Side-chain chemistry of a minibinder for a phage tail assembly chaperone

A surface that mixes charged, polar and nonpolar groups poses a problem of compensation: a binder that strips water from it must offer the polar groups new partners while fitting closely against the rest. The site considered here is such a surface, built from loops and neighboring helices. It belongs to the phage tail assembly chaperone protein (E, or 41 or 14) from Hyphomicrobiales, and the sequence shown may be one domain of that protein.

Target sequence: MKKQIVTLASPITINGKDVNEITLVREPIGRELGNFTPFDVAEGNIKALAYVLPKICSPHLPSTAIKDMSTGNIMAMTAGFNRFFDGLEPDGLVKTVETNPSQTTTSTTSPSQSDQKA

The binder is a helical miniprotein of 88 residues.

Starting design: SEIFSFEYLKIWFERFQRRMEREKKAGENSLSEKETDAIYQAFQAIFQYFAENIVDSVSKSDIRRILREAGLRQYFDLFMRILRGLLQ

This is the structural model for those sequences.
Amino acid sequence: MKKQIVTLASPITINGKDVNEITLVREPIGRELGNFTPFDVAEGNIKALAYVLPKICSPHLPSTAIKDMSTGNIMAMTAGFNRFFDGLEPDGLVKTVETNPSQTTTSTTSPSQSDQKA
Amino acid sequence: SEIFSFEYLKIWFERFQRRMEREKKAGENSLSEKETDAIYQAFQAIFQYFAENIVDSVSKSDIRRILREAGLRQYFDLFMRILRGLLQ
Repeated sequence: MKKQIVTLASPITINGKDVNEITLVREPIGRELGNFTPFDVAEGNIKALAYVLPKICSPHLPSTAIKDMSTGNIMAMTAGFNRFFDGLEPDGLVKTVETNPSQTTTSTTSPSQSDQKA
Repeated sequence: SEIFSFEYLKIWFERFQRRMEREKKAGENSLSEKETDAIYQAFQAIFQYFAENIVDSVSKSDIRRILREAGLRQYFDLFMRILRGLLQ
């Protein structure tokens, strides 16, 4: 299985020791995503990262360690996850997440409600 | 047929981390440095097994085998006591 090595933007402490590097040992399988989509993880959704990455990271990081990461480290981990998909659909993953029609949080009464496809 | 889920092991790992941090701040040592390192290694070996084998749980005999293969067989009973802090 392909693994991804993440160089952290700043070191974190694991088990009393400073760590600069986390390995994502494989991509997660579908059931490991829970109620998240792969796009939730790829966009850096903190809840999705904290749910999914503990299952695949080495050394192990529990959910609280991921939630406590600096923004720079969160971006590094997210970039590492995205590298799993470089050979599959490199131009579509992030764009697909951004173009999700139901995720416009500031527009609850969108004019396109009549355009919903059954 | 005792089964330990990924979430159960993650919770006890977090508890162990917090306990070791509290003891360090208080200048207390319930475990030797060697024992503390071995318990951390045991958790990491088990989490590595979860990651590599894509499983949701491990049995007691899986844990024994994982620790033996990691050279940690002598710490199996200590590790099991830590996992069962509420099961004595």

All structures and binding effects described here are computed, not measured.

At the start, binder helix 1 lies against target P54, K55, H60 and the stretch from P62 to T64. Helix 2 meets target N15, R26, S58 and H60, and the loop after it reaches target M1, R26, I29 and R31. Each step makes one mutation in the incumbent, the best binder so far, and is judged against it.

1. Q44N, in binder helix 2, gives weaker predicted binding. The glutamine rests against target H60 and hydrogen bonds to its backbone. Asparagine offers the same amide on a chain one methylene shorter, so it may be unable to reach that partner. This is only an inference, since the variant cannot be placed reliably on the target. The incumbent keeps Q44.

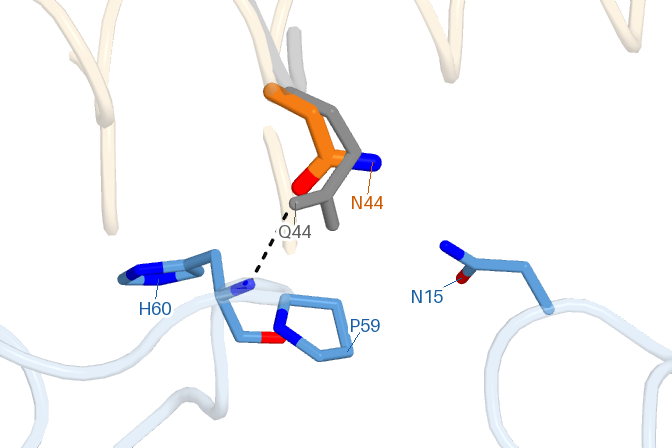
Q44N beside target N15, P59 and H60, with the old side chain in gray, the new one in orange and target residues in blue. These views use one predicted model apiece and draw its polar contacts as dashes; only those that persist from model to model count as bonds in the text.

2. With F13L in helix 1, predicted binding is essentially unchanged. Phenylalanine lies against target H60 and P62, whereas leucine touches only the proline, and binder K10 also loses its contact with that proline. A smaller hydrophobic side chain appears adequate here, but it brings no advantage, so phenylalanine stays.

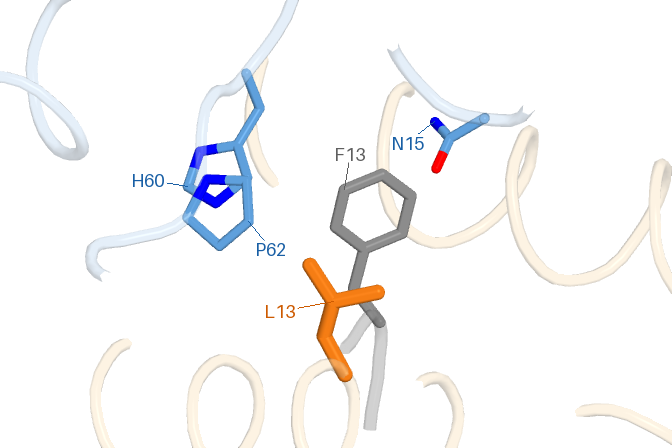
F13L, shown with target N15, H60 and P62.

3. K10L, also in helix 1, comes out far behind in the prediction. The lysine runs along target H60 and P62 and hydrogen bonds to target S63. Leucine offers nonpolar surface but no side-chain hydrogen bond, which suggests that this spot needs a polar group. The modelled complex is too uncertain to show what leucine does, and the mutation is dropped.

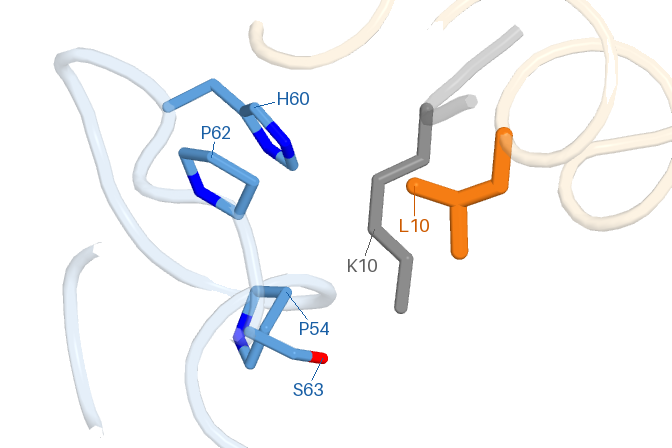
K10L among target P54, H60, P62 and S63.

4. E7F in helix 1 is expected to hurt. The glutamate forms a salt bridge with target K55, which phenylalanine cannot do. No dependable arrangement emerges for the variant, so the loss of charge cannot be separated from the cost of introducing a bulky ring. The incumbent stands.

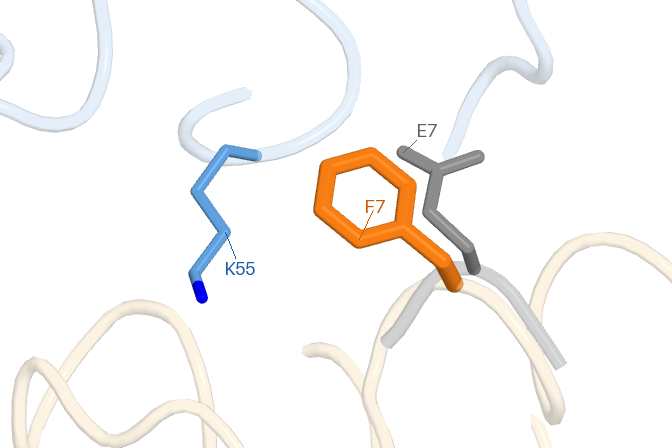
E7F and target K55.

5. I54V, in the loop after helix 2, leaves predicted binding about the same. Isoleucine contacts target M1, R26 and I29, and its backbone hydrogen bonds to target R31. Valine keeps only the packing against R26 and I29, while binder A51 picks up a contact with target I56. These small shifts may offset each other, and isoleucine is retained.

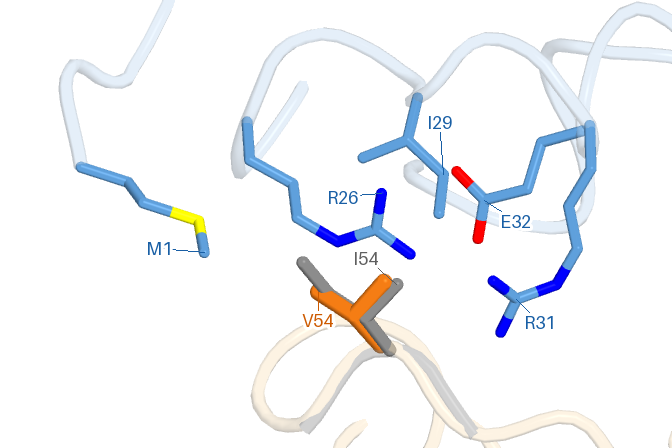
I54V with target M1, R26, I29, R31 and E32.

6. I54P, at the same loop position, comes out level in the prediction. Proline keeps the contact with target I29 and the backbone hydrogen bond to target R31, but leaves target M1 and R26. The backbone of binder F50 now bonds to target R26, binder A51 meets target V25 and I56, and binder E7 loses its salt bridge. Gains plausibly balance losses, and the incumbent remains.

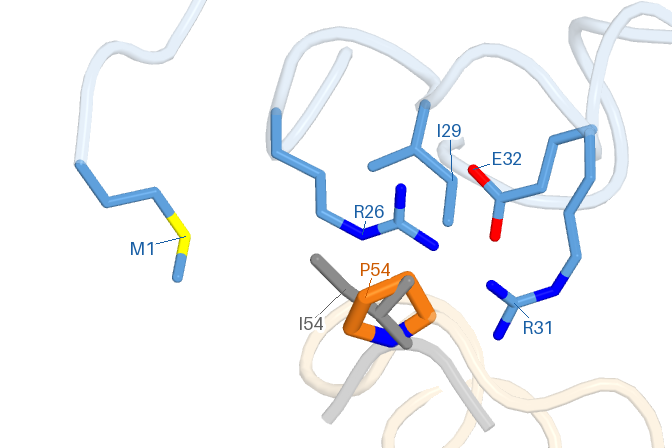
I54P with target M1, R26, I29, R31 and E32.

7. Q48N in helix 2 makes no clear difference to predicted binding. Glutamine hydrogen bonds to target S58, which the shorter asparagine only grazes. The salt bridge from binder E7 to target K55 disappears too. Neither interaction seems to contribute much, perhaps because water serves these groups nearly as well. The mutation is not kept.

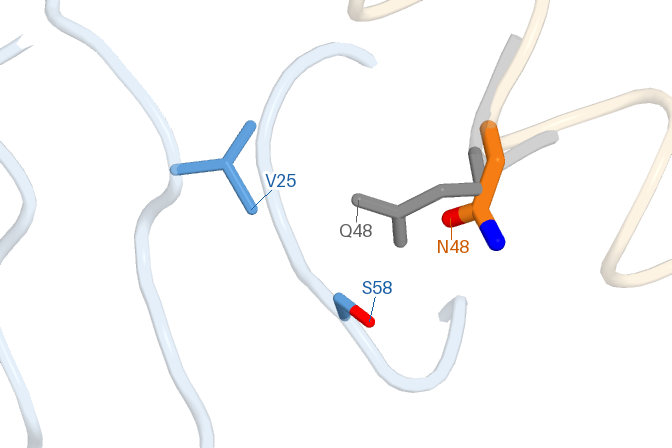
Q48N near target V25 and S58.

8. Predicted binding is about unchanged by Q17S in helix 1. The glutamine only brushes target N15 and P62, and serine makes no lasting contact, so there is apparently little to lose. Binder E7 again gives up its salt bridge without evident cost. The incumbent keeps Q17.

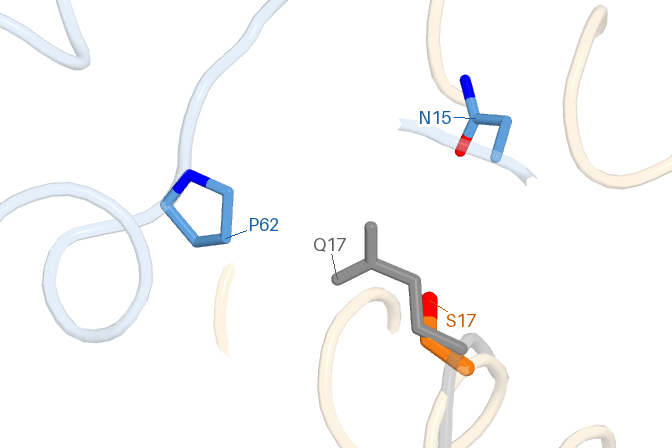
Q17S near target N15 and P62.

9. G85A, in helix 4, is neutral by the score. Neither residue has a steady contact with the target. Alanine generally favors a helix more than glycine does, but any such benefit fails to register here, and glycine stays.

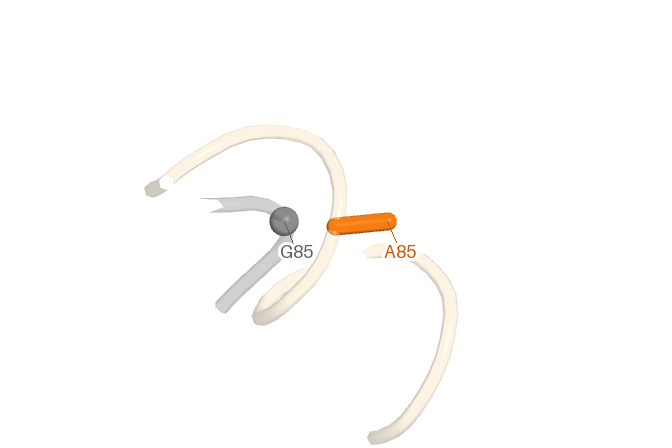
G85A, with no target residue close enough to be drawn.

10. K10D in helix 1 makes predicted binding much stronger. Lysine lies against target H60 and P62 and bonds to target S63. Aspartate still touches P62, but hydrogen bonds to H60 and to the backbone of S63. A short carboxylate seems well placed to accept bonds from both a histidine and a backbone NH. The loss of the bond between binder Q48 and target S58 is evidently affordable, and this variant becomes the incumbent.

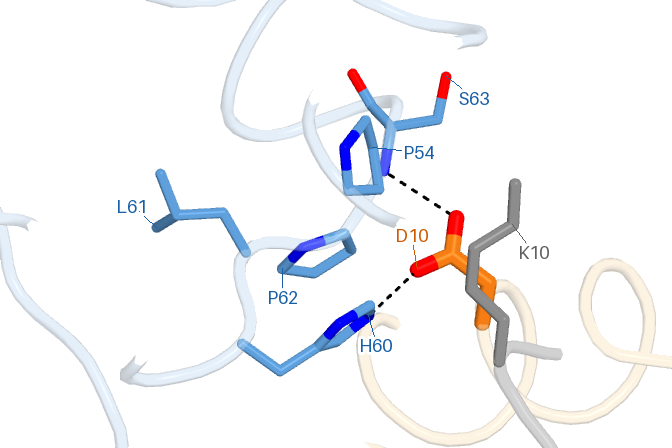
K10D among target P54, H60, L61, P62 and S63.

11. F50Y in helix 2 is inferior by the score. Both rings make only glancing contact with target R26, so the contacts do not explain why the added hydroxyl is unfavorable. Phenylalanine is retained.

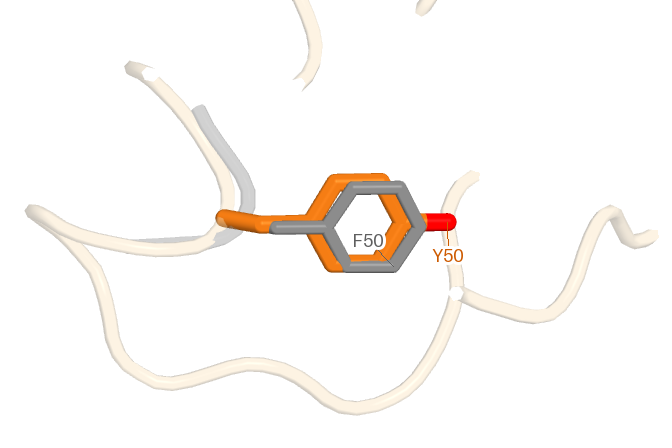
F50Y, with no target residue within drawing distance.

12. F47T, in helix 2, greatly reduces predicted binding. Threonine still touches target H60, as phenylalanine does, and binder D37 gains a hydrogen bond to target N15. However, a small, branched, polar side chain probably covers the histidine less well than a broad ring, and it may also support the helix less well. The incumbent keeps F47.

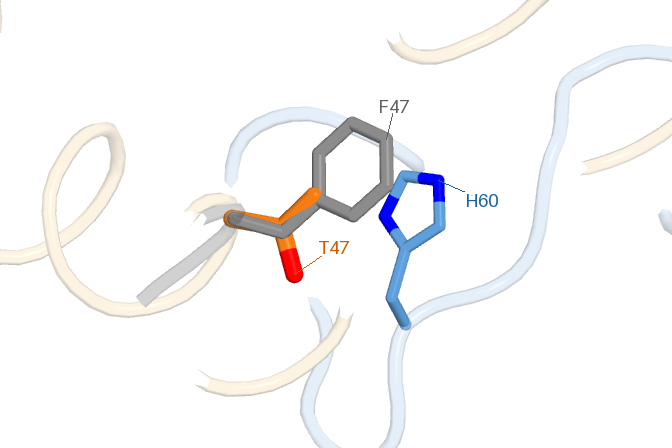
F47T beside target H60.

13. F6E in helix 1 comes out behind in the prediction. The ring lies across target P54, K55 and H60, and glutamate trades this packing for a salt bridge to K55. Binder E7 loses its own bridge to that lysine and binder D10 loses its bond to the target S63 backbone, although binder E14 gains one to target T64. An ion pair seems a poor substitute for the ring's nonpolar surface, and phenylalanine stays.

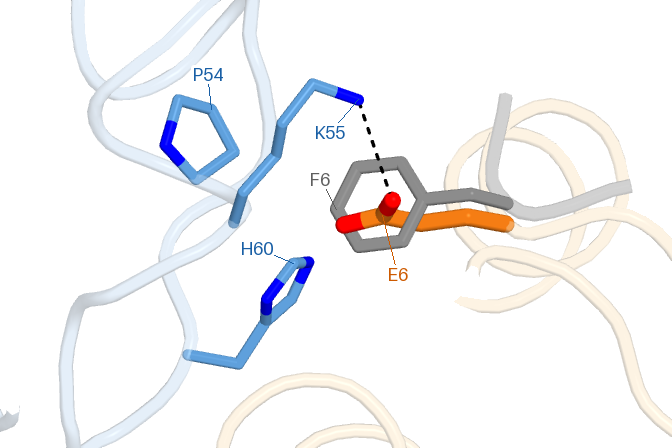
F6E against target P54, K55 and H60.

14. Predicted binding is much weaker with F13R in helix 1. Arginine keeps the contact with target P62, loses that with target H60 and adds a hydrogen bond to target N15. Leucine also loses the histidine contact in step 2, without penalty, so the likelier cause is a long, charged side chain in a place suited to a hydrophobic one. The mutation is discarded.

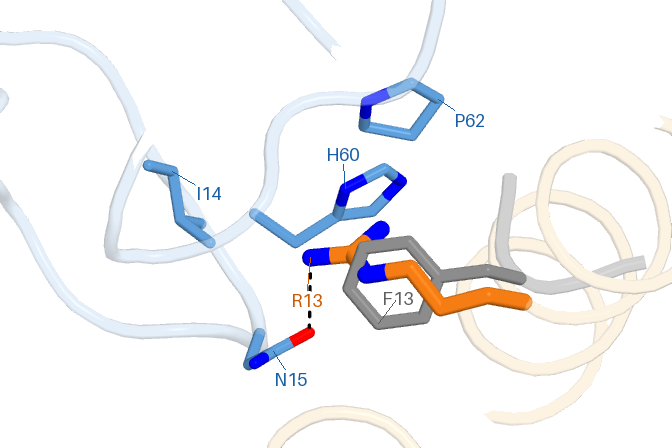
F13R with target I14, N15, H60 and P62.

15. Y8Q, in helix 1, improves predicted binding. Neither tyrosine nor glutamine makes a persistent contact with the target, so the interface offers no explanation, though an effect on the binder's own fold or surface is possible. The new incumbent carries Y8Q together with K10D.

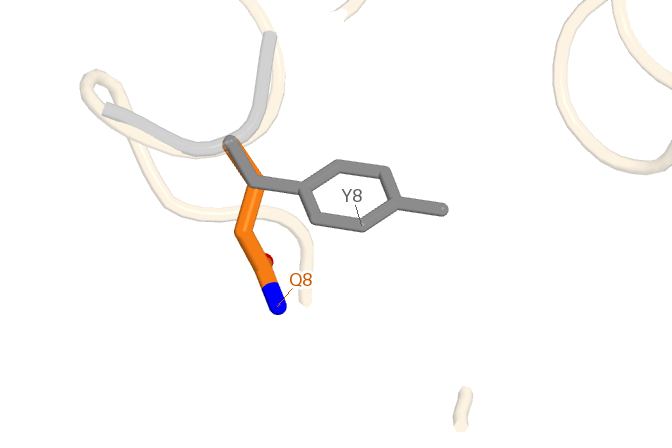
Y8Q, with no target residue near enough to appear.

16. D10N in helix 1 is expected to hurt severely. Asparagine preserves the hydrogen bond to target H60 and the contact with target P62, but loses the bond to the target S63 backbone. Elsewhere, binder E14 gains a bond to target T64, binder Q17 shifts its bond from the backbone of target N15 to the side chain, and binder Q44 stops packing against N15. Since the amide is nearly the size of the carboxylate, the result points to charge and hydrogen-bond acceptance. Aspartate stays.

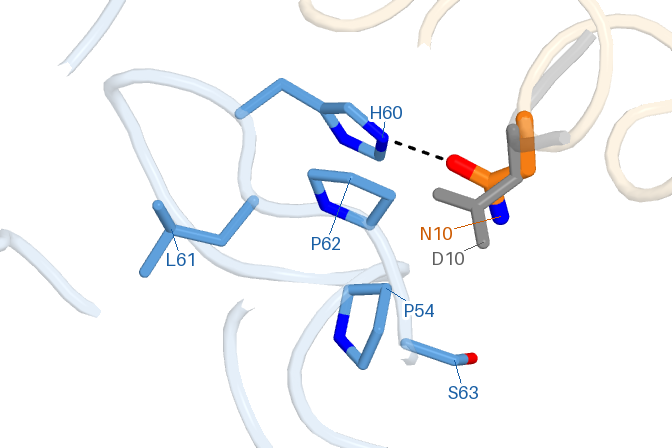
D10N among target P54, H60, L61, P62 and S63.

17. E14D, one turn further along helix 1, comes out ahead in the prediction. In the incumbent, glutamate touches target P62 and T64 but lacks the hydrogen bond to T64 seen in some earlier variants. Aspartate keeps the packing and makes that bond, while binder Y40 gains a contact with target G16. The shorter chain may hold its carboxylate in place at less cost in flexibility. E14D joins Y8Q and K10D in the incumbent.

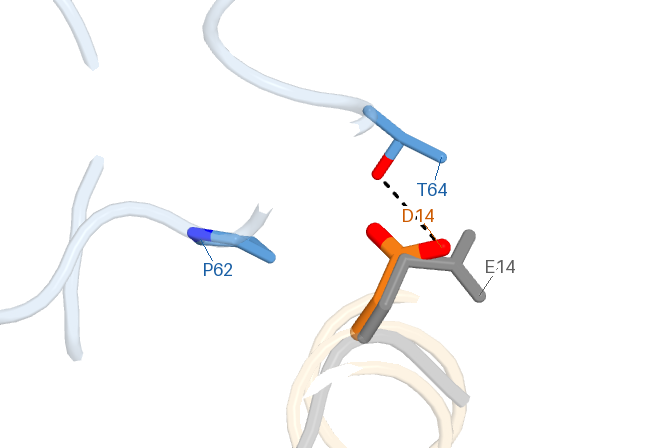
E14D beside target P62 and T64.

18. D10E in helix 1 is far inferior by the score. Glutamate reproduces the aspartate's hydrogen bonds to target H60 and the S63 backbone, keeps the contact with target P62 and adds packing against H60. Binder D14, however, no longer packs against target P62 and T64. The extra methylene may push this part of the helix away, satisfying the same partners at a neighbor's expense. The incumbent keeps D10.

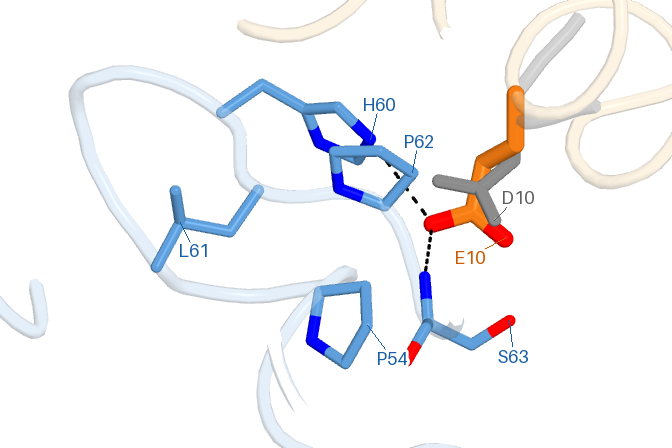
D10E among target P54, H60, L61, P62 and S63.

19. I54P, now made in the loop of the current incumbent, reduces predicted binding. Here isoleucine contacts target R26, I29 and E32, while proline reaches only I29, and both make the backbone hydrogen bond to target R31. The compensating contacts of step 6 do not appear, which may explain why a mutation tolerated in one background is costly in another. Isoleucine remains.

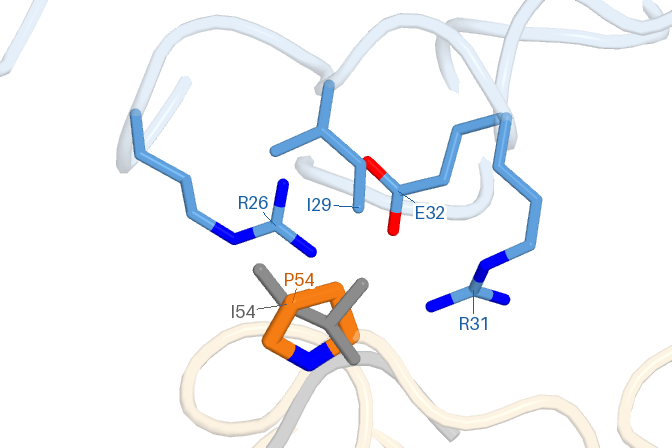
I54P with target R26, I29, R31 and E32.

The best design of the series carries Y8Q, K10D and E14D. Its predicted binding is much stronger than that of the starting design, and its interface is modelled with confidence.

Final design: SEIFSFEQLDIWFDRFQRRMEREKKAGENSLSEKETDAIYQAFQAIFQYFAENIVDSVSKSDIRRILREAGLRQYFDLFMRILRGLLQ

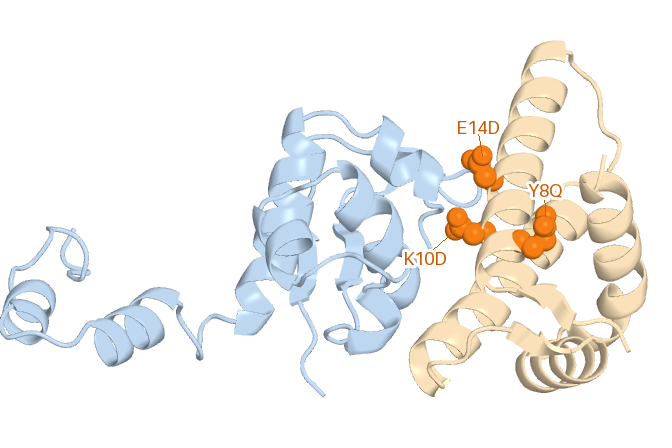
The whole final complex, with the target in pale blue, the binder in pale orange and the side chains changed by Y8Q, K10D and E14D as orange spheres.

The predictions favor a binder that surrounds the target segment from H60 to T64 with short acidic side chains and hydrophobic packing. The sharpest preference is for aspartate at binder position 10, bonded to target H60 and the S63 backbone. Both charge and length seem to count, since lysine, leucine, asparagine and glutamate all fare much worse. Aspartate is also preferred to glutamate at binder position 14, beside target T64.

Around target H60, the predictions favor phenylalanine at binder positions 6 and 47, a hydrophobic residue at 13, and glutamine at 44, with its reach to the target backbone. In the binder loop, isoleucine at 54 suits the patch around target R26 and I29. Binder Q17, Y40 and A51 add further contacts whose worth in the final design is untested, and glutamine is preferred to tyrosine at binder position 8 for reasons the contacts do not reveal.

The changes to avoid, by these predictions, are putting a charge in place of the ring at binder position 6 or 13, replacing the ring at 47 with threonine, and shortening the side chain at 44. Phenylalanine at 7, tyrosine at 50 and, in the final background, proline at 54 are also expected to hurt.